Target, the cAMP/cGMP-dependent protein kinase from Legionella: MNKADLHNCVLFKGIDEKYIDDFLENCEEVELPEGEFLFHQNEIGDSMYIVEQGELQIILDQNSTDSNPQEEQVIGVLKSGALFGELCVFGQLKRAASIRALVDCRLLKIEGEDFRIRIYSKDLDALLICYNIAKLLSQRFITLLSLRPSLNM

Starting binder: DEEKLFESFKELQKLAEKSKDENFKKITKGMGDFIKDAEENNWSEEQKKIAFGAILIFALAFIALIKAFQQ

Backbone model:
């Protein structure tokens, strides 16, 4: 995956290319080796991420199952270009799931506080990105409701 | 449609008041703060249209999700 593929993602629909370049240049790059966790369920977080390269598992660390207490439940996979952690647009939240790298990953980290500062400065491009986040989240919820129970978010 | 926004957001607030989910409460409060700022701090009509559109989509999505999982 290269940065040109990121310019075409739904998150940036309708956004001026110069703004996208500036946005991406100001993201912190995070390297996450295969098998490592980015964060665990129930940790407090205030950042969202875009997968630049690699694939990650979404894991529920709940220990109650029919067959094995303490067993991890993989509920989805995030691939290059995916956005996750986006609910923090409204503030710090407890992580709903754990995230673990399936392969060596490179991620772009967006601090929630920095994004909110742009929003409250009335930056039209940041507002449009927020609108695109709302649409992405809504689509994920519709998909979840269509596939009940306990499928991908 | 601002009327639909305020109706939907009020419903979401009621659901959040009854909820034990702290994330949901924080998200709902954040939406409210966002709406209030847009109304009180001289946002342009274009800025308000985009912001209120985003909030309406969020509110409708969360209401649908919560109702589906409450039965």
């Amino acid at each position: 995956m290269n940065k040109a593929d990121l310019h075409n993602c739904v998150l940036f629909k309708g956004i001026d290319e110069k703004y996208i370049d500036d946005f991406l240049e100001n993201c912190e790059e995070v390297e996450l080796p295969e098998g490592e966790f980015l964060f665990h369920q129930n940790e407090i977080g205030d950042s969202m991420y875009i997968v630049e390269q690699g694939e990650l598992q979404i894991i529920l660390d709940q220990n109650s199952t029919d067959s094995n207490p303490q067993e991890e439940q993989v509920i989805g996979v995030l691939k290059s270009g995916a956005l996750f952690g986006e609910l923090c647009v409204f503030g710090q939240l407890k992580r709903a799931a754990s995230i673990r790298a399936l392969v060596d990953c490179r991620l772009l980290k967006i601090e929630g506080e920095d994004f909110r500062i742009r929003i409250y400065s009335k930056d039209l491009d940041a507002l449009l990105i927020c609108y695109n986040i709302a649409k992405l989240l809504s689509q994920r919820f519709i998909t979840l409701l269509s596939l009940r129970p306990s499928l991908n978010m | 449609d601002e009327e639909k926004l305020f109706e939907s957001f009020k419903e979401l607030q009621k659901l959040a008041e009854k909820s034990k989910d702290e994330n949901f409460k924080k998200i709902t409060k954040g939406m409210g703060d966002f709406i209030k700022d847009a109304e009180e701090n001289n946002w342009s009509e274009e800025q308000k249209k985009i912001a209120f559109g985003a909030i309406l989509i969020f509110a409708l999505a969360f209401i649908a999700l919560i109702k589906a999982f409450q039965q």

All structures and binding outcomes here are computed predictions, not experimental measurements.

## Mutant 1

Following Gly53→Tyr/Phe58→Tyr, predicted binding to the target is greatly reduced. In helix 3 of the starting binder, Gly53 only grazes target Tyr131, while Phe58 sits against target Phe90, Ile133, Ala134 and Leu137. The mutant cannot be placed on the target with confidence. A hydroxyl in that nonpolar patch could be costly, as could a large ring in place of glycine. The starting design remains the current lead.

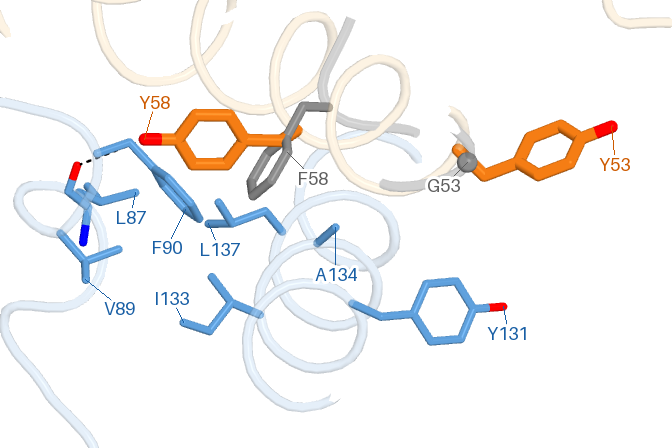
Phe58→Tyr and Gly53→Tyr near target Phe90, Tyr131 and Leu137, with old side chains in gray, new ones in orange and target residues in blue. Each close-up shows one of several predicted models, with close polar atoms joined by dashes; the text counts only contacts that most of the models share.

## Mutant 2

Once Phe58→Asn is introduced, the modelled interaction between binder and target weakens sharply. No reliable pose emerges, and here position 58 alone is responsible. A short, polar amide probably cannot cover the greasy surface around target Phe90 and Leu137 as the phenyl ring does. Phe58 stays.

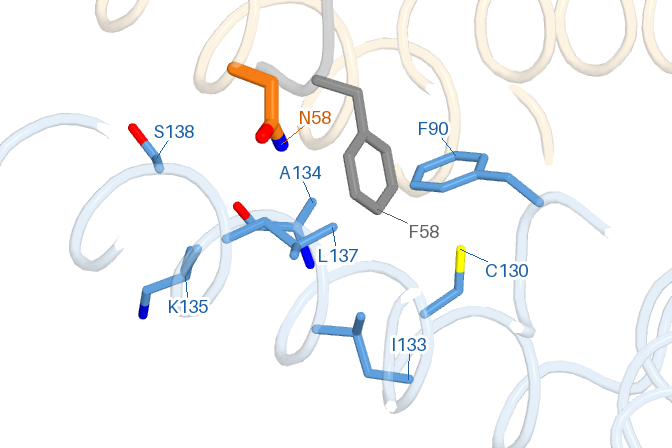
Phe58→Asn among target Phe90, Ile133, Ala134 and Leu137.

## Mutant 3

Following Ile50→Ala/Phe69→Leu, the binder is expected to hold the target far less tightly. In the current lead, Ile50 of helix 3 rests on target Leu127 and Leu128, and Phe69, near the end of that helix, just brushes target Leu144. The mutant's placement is uncertain. Lost hydrophobic packing at position 50 is a plausible cause, but the changes are not separated. Neither is kept.

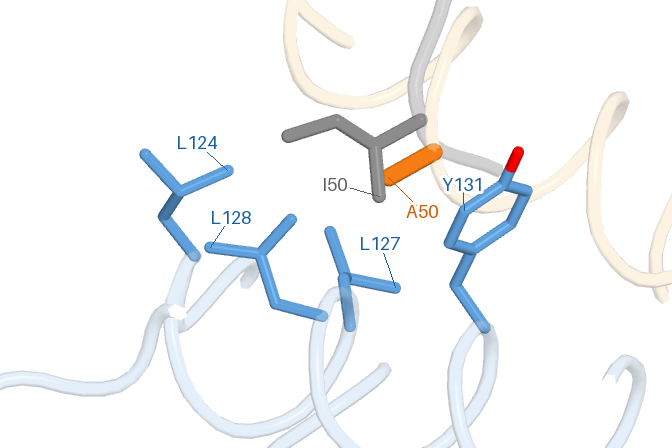
Ile50→Ala beside target Leu124, Leu127, Leu128 and Tyr131.

## Mutant 4

After Asn23→Trp/Ala64→Tyr, computed binding falls steeply. The current lead's Asn23, in helix 2, lies against target Leu93 and Lys94 and hydrogen-bonds to the backbone of that lysine. Its Ala64, in helix 3, scarcely reaches target Leu145. Either new ring might crowd the interface, though there is no trustworthy complex to show it. Both changes are dropped.

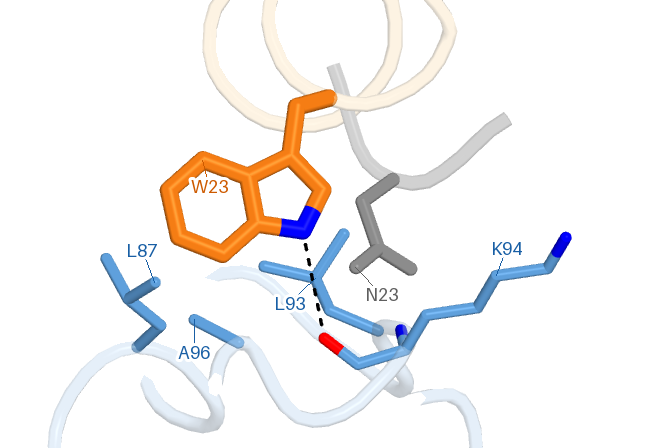
Asn23→Trp near target Leu87, Leu93, Lys94 and Ala96.

## Mutant 5

With Asn23→His in place, the predicted interaction becomes much weaker. The binder has no dependable pose, so a change at this position is enough to unsettle the model. Histidine can form hydrogen bonds, but its ring may not meet the backbone of target Lys94 with the geometry of the smaller amide. The current lead keeps Asn23.

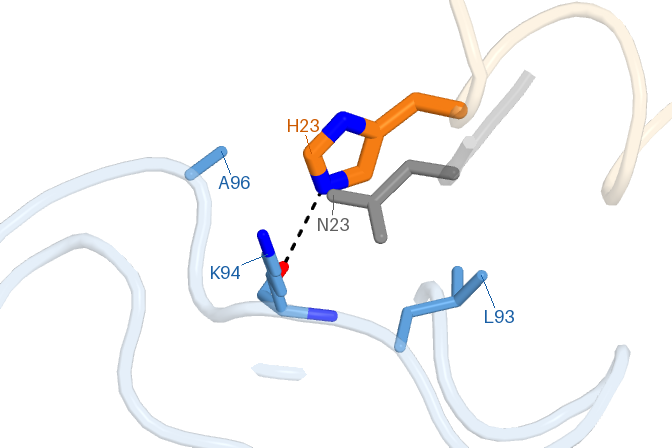
Asn23→His next to target Leu93, Lys94 and Ala96.

## Mutant 6

Following Phe24→Leu/Ile55→Leu, the binder is predicted to bind far more tightly. Position 24, in helix 2, has no consistent target contact before or after, and position 55, in helix 3, leans on target Phe90 with either side chain. Elsewhere, binder Leu65 gains target Leu145, while binder Ile27 loses target Leu87 and binder Phe34 loses target Leu127.

These contacts do not explain so large a gain. Leucine favors helices more than isoleucine does, and either change might improve the binder's internal packing, but neither can be credited alone. This mutant becomes the current lead, and both changes carry forward.

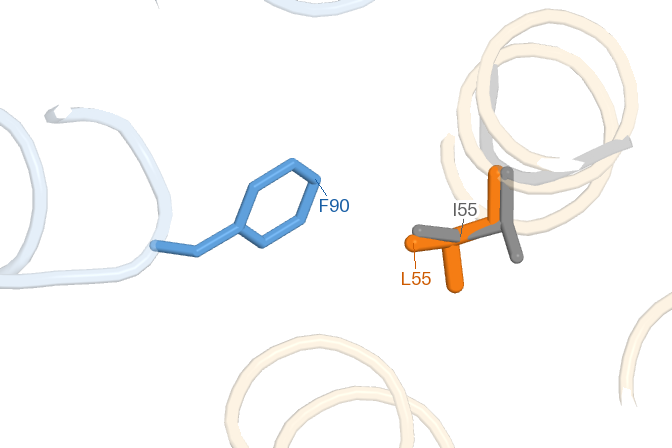
Ile55→Leu against target Phe90.

## Mutant 7

Following Asn23→Glu/Ala54→Gln, modelled binding is severely reduced. In the current lead, Asn23 bonds to the backbone of target Lys94, and Ala54 of helix 3 tucks against target Cys130 and Tyr131. The new contacts cannot be read with confidence. Glutamate's side chain cannot donate a hydrogen bond as asparagine's can, and glutamine may be too long for the space around a methyl group. The pair is set aside.

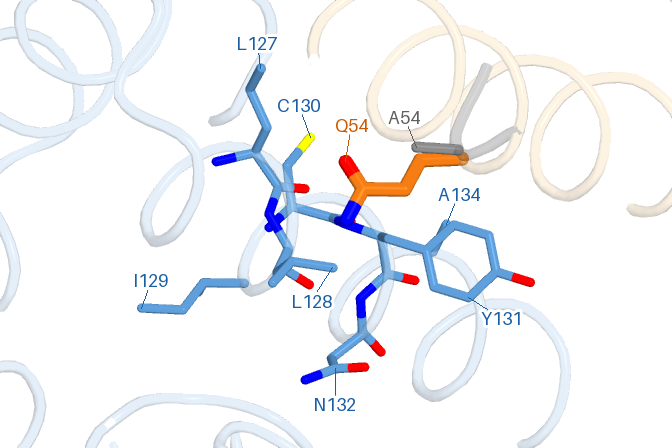
Ala54→Gln laid onto the current lead's pose, near target Leu127, Cys130 and Tyr131.

## Mutant 8

Once Ala51→Arg/Phe58→Leu is introduced, the computed interaction weakens drastically. Binder Ala51, in helix 3, hardly meets target Leu127, whereas Phe58 covers the patch between target Phe90 and Leu137. No convincing arrangement is found for the mutant. Leucine may underfill the ring's site, or arginine may bring charge into nonpolar surroundings. Neither change is retained.

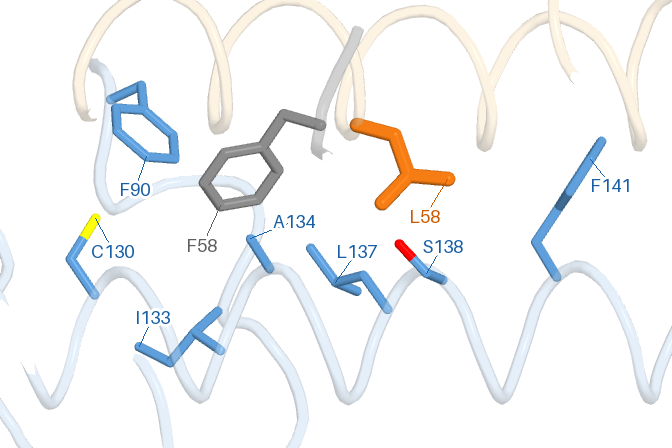
Phe58→Leu among target Phe90, Ile133, Ala134 and Leu137.

## Mutant 9

Following Phe58→Gln, the binder is expected to bind much less tightly. The ring's packing with target Phe90, Ile133, Ala134 and Leu137 gives way to an unresolved interface. Glutamine reaches further than asparagine yet also fares badly, which suggests that this site needs a broad nonpolar surface. The current lead is unchanged.

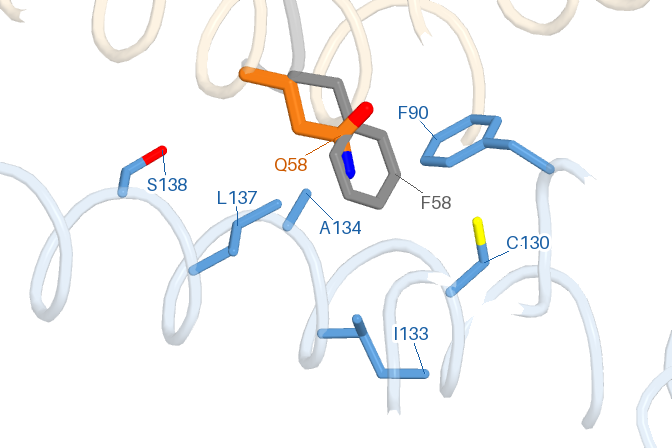
Phe58→Gln facing target Phe90, Cys130, Ile133 and Leu137.

## Mutant 10

After Asn23→Tyr/Phe69→Ser, predicted binding is much diminished. The current lead holds target Leu93 and Lys94 through Asn23, and its Phe69 lies against target Arg148. The changes remove the amide from one site and the ring from the other, leaving the pose in doubt. The histidine result suggests that position 23 could account for this, though Ser69 may contribute. Both are discarded.

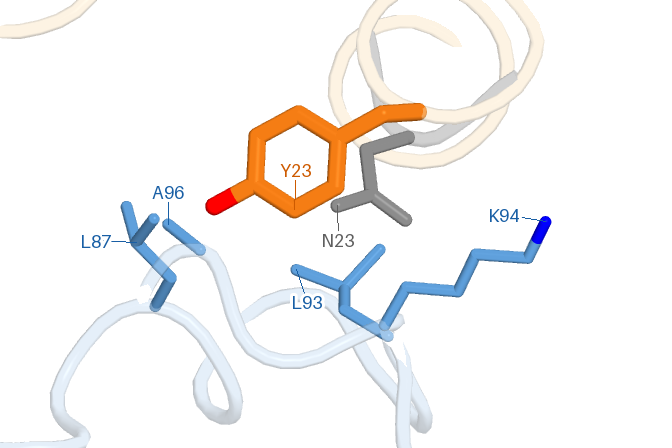
Asn23→Tyr near target Leu87, Leu93 and Lys94.

## Mutant 11

With Phe34→Ile/Ala54→Leu introduced, the modelled interaction weakens greatly. Binder Phe34, in helix 2, packs with target Ile119 and Tyr120, and binder Ala54 with target Cys130 and Tyr131. The mutant gives no credible complex even though both replacements are hydrophobic. Shape may be the issue, with a flat ring lost at one position and bulk added at the other. The current lead stands.

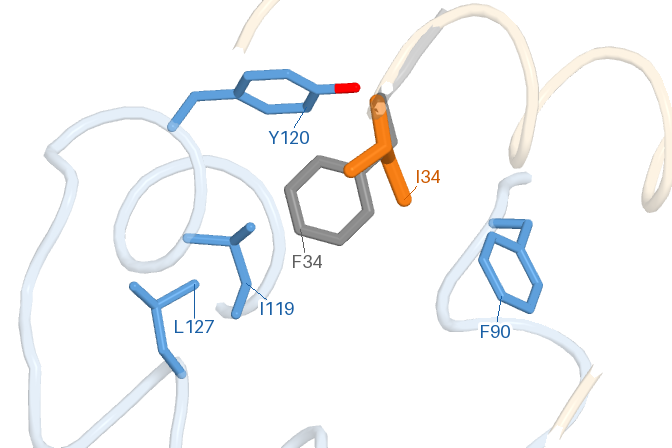
Phe34→Ile superimposed on the current lead's pose, with target Phe90, Ile119, Tyr120 and Leu127.

## Mutant 12

Following Asn23→Ile, the binder is predicted to grip the target far more loosely. Its position on the target is again unclear. Isoleucine is close to asparagine in size and might suit target Leu93, but its side chain cannot bond to the backbone of target Lys94. Taken with histidine, this points to a need for the amide's particular shape and polarity. Asn23 stays.

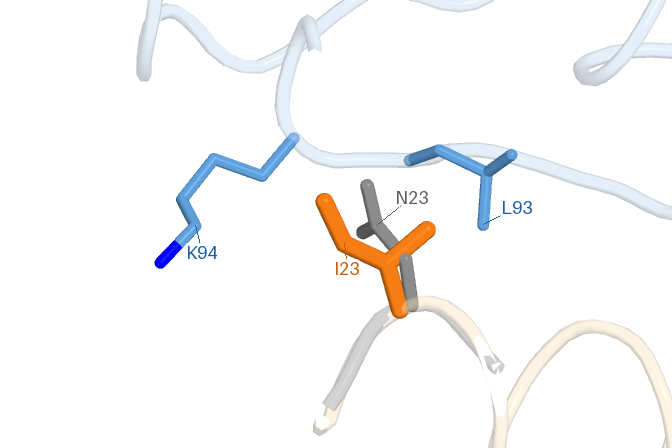
Asn23→Ile laid onto the current lead's pose, beside target Leu93 and Lys94.

## Mutant 13

Following Ala54→Lys/Ile57→Trp, computed binding is heavily reduced. These binder residues sit about a turn apart on helix 3, with Ala54 against target Cys130 and Tyr131, and Ile57 against target Tyr131, Ala134 and Lys135. Larger side chains could push the binder off this target helix, but the model is too uncertain to confirm that. Neither change goes forward.

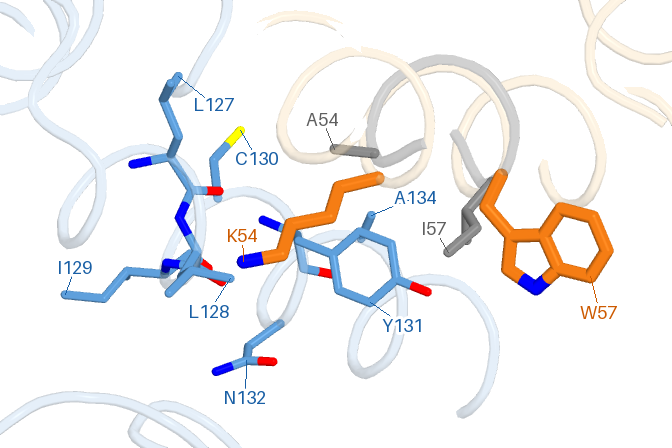
Ile57→Trp and Ala54→Lys overlaid on the current lead's pose, near target Cys130, Tyr131 and Ala134.

## Mutant 14

Once Trp43→Ala is made, the predicted interaction weakens steeply. Trp43 lies in the binder's loop between helices 2 and 3 and rests on target Lys122 and Leu127. With alanine there, no well-defined pose remains. The indole probably supplies nonpolar surface that a methyl group cannot, and it may also brace the loop. Trp43 is retained.

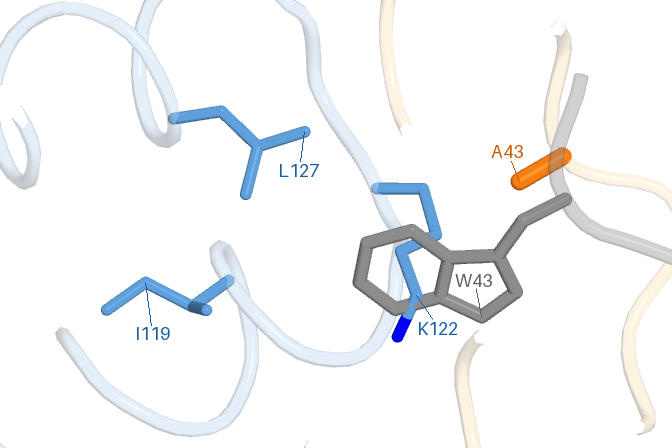
Trp43→Ala near target Ile119, Lys122 and Leu127.

## Mutant 15

Following Ala51→Leu, the binder is expected to bind the target more tightly. Where alanine only skims target Leu127, leucine packs against it, apparently filling spare nonpolar room. Binder Phe34 also gains target Phe90 and binder Trp43 gains target Ile119, while binder Glu46 and Gln47 let go of target Leu124. This mutant becomes the current lead, adding Leu51 to Leu24 and Leu55.

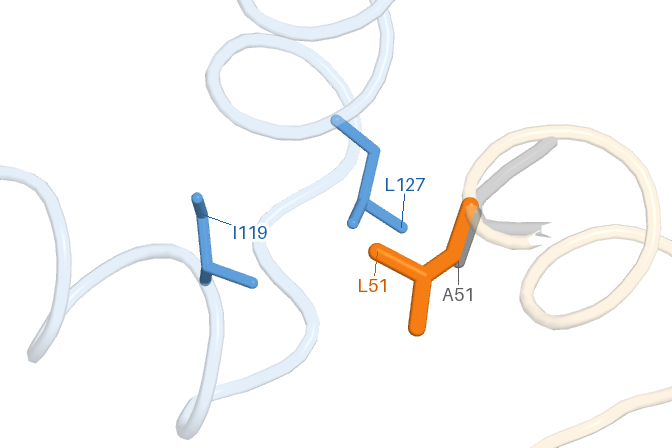
Ala51→Leu beside target Ile119 and Leu127.

## Mutant 16

After Asp33→Asn/Leu65→Tyr, predicted binding is essentially unaltered. Binder position 33, in helix 2, makes only glancing contact with target Tyr120 in either form. In helix 3, Tyr65 keeps leucine's contact with target Phe141 but loses target Leu145. Binder Phe34, Phe62 and Phe69 pick up target Arg116, Phe90 and Leu145, respectively. The gains and the loss may offset each other, and the changes are not adopted.

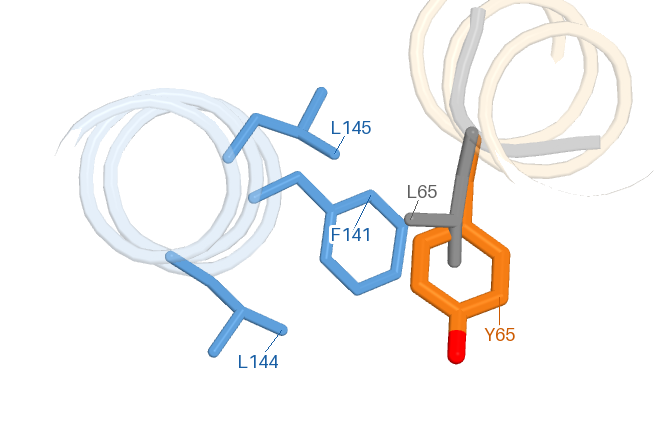
Leu65→Tyr near target Phe141, Leu144 and Leu145.

## Mutant 17

Once Ala54→Tyr is introduced, the modelled interaction becomes far weaker. Tyrosine still touches target Cys130 and Tyr131, but its neighbors are disturbed: binder Leu51 loses target Leu127, and binder Ile57 loses target Lys135. A new contact between binder Phe69 and target Leu144 does not compensate. The ring seems to wedge the helices apart, a reading consistent with the paired mutants carrying glutamine, leucine or lysine here. Ala54 stays.

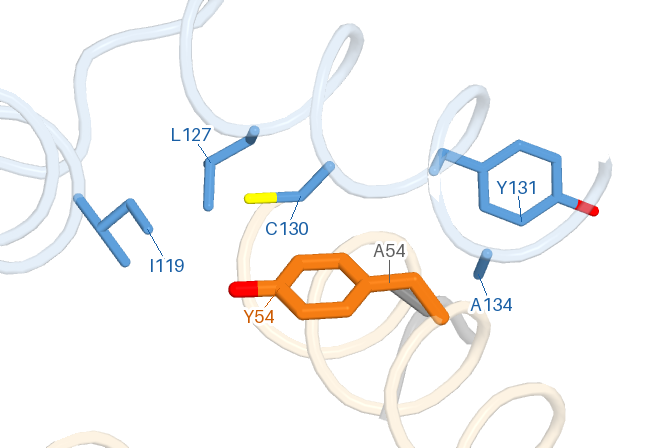
Ala54→Tyr among target Leu127, Cys130, Tyr131 and Ala134.

## Mutant 18

Following Ile27→Leu/Gly53→Ala, the binder is predicted to bind about as tightly as the current lead. In helix 2, Leu27 keeps target Phe90 and Leu93 and adds target Leu87. Binder Ala53 settles on target Tyr131, which glycine scarcely reaches. Binder Glu46 and Phe62 also gain target Leu124 and Phe90, respectively. The contacts do not show why this extra packing brings no clear benefit. Neither change is kept.

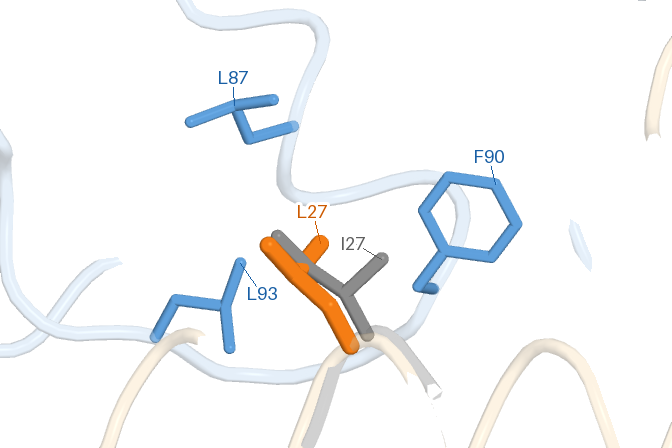
Ile27→Leu against target Leu87, Phe90 and Leu93.

## Mutant 19

Following Asn41→Asp/Gln47→Met, computed binding is reduced. In the binder's loop, Asn41 hydrogen-bonds through its backbone to target Lys122. Asp41 instead packs against that lysine and forms a salt bridge with it, and the backbone bond from binder Asn42 to the lysine disappears. In helix 3, Met47 touches target Lys122 and Leu127 just as glutamine does. The salt bridge may not repay the lost backbone bonds, though methionine could share the blame. The current lead is kept.

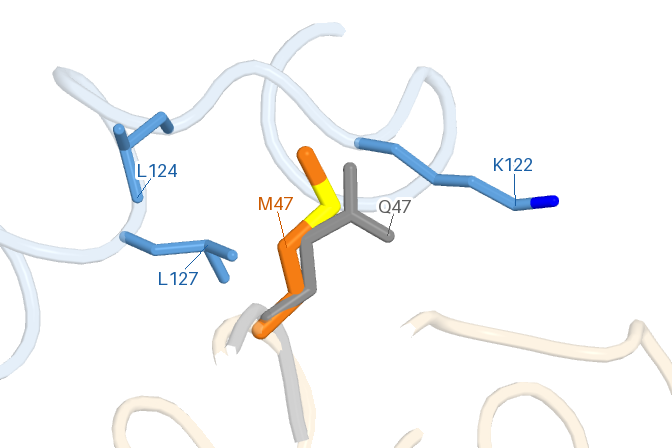
Gln47→Met near target Lys122, Leu124 and Leu127.

## The overall best design

Mutant 15 ranks highest, carrying Phe24→Leu/Ala51→Leu/Ile55→Leu. It is predicted to bind far better than the starting design, with a confidently modelled interface.

Its sequence: DEEKLFESFKELQKLAEKSKDENLKKITKGMGDFIKDAEENNWSEEQKKILFGALLIFALAFIALIKAFQQ

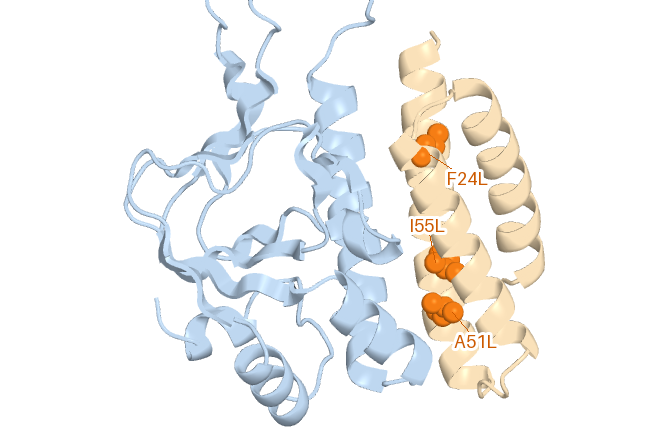
The whole final complex, with the target in pale blue, the binder in pale orange and the side chains that differ from the start as orange spheres.

## What this target wants from a binder

The predictions favor a closely fitted hydrophobic face on binder helices 2 and 3. At its center, Phe58 covers target Phe90, Ile133, Ala134 and Leu137. Polar amides there are strongly disfavored, while leucine and tyrosine fare badly in pairs that leave their own effects uncertain. Position 54 appears to need a small side chain against target Cys130 and Tyr131, whereas position 51 benefits from a leucine that reaches target Leu127. Leucines at binder positions 24 and 55 are favored as a pair.

At the edges, the predictions favor binder Asn23, bonded to the backbone of target Lys94, and binder Trp43, resting on target Ile119, Lys122 and Leu127. Binder Phe34, Ile50 and Ile57 and the loop's backbone bonds to target Lys122 also look worth keeping, although that evidence comes from paired changes. Binder positions 27, 33, 53 and 65 tolerate the pairs tried without clear gain.

For the best predicted binding, avoid replacing Asn23, removing the rings of Trp43 or Phe58, or adding bulk at position 54, and do not assume that an extra contact or salt bridge will improve the design.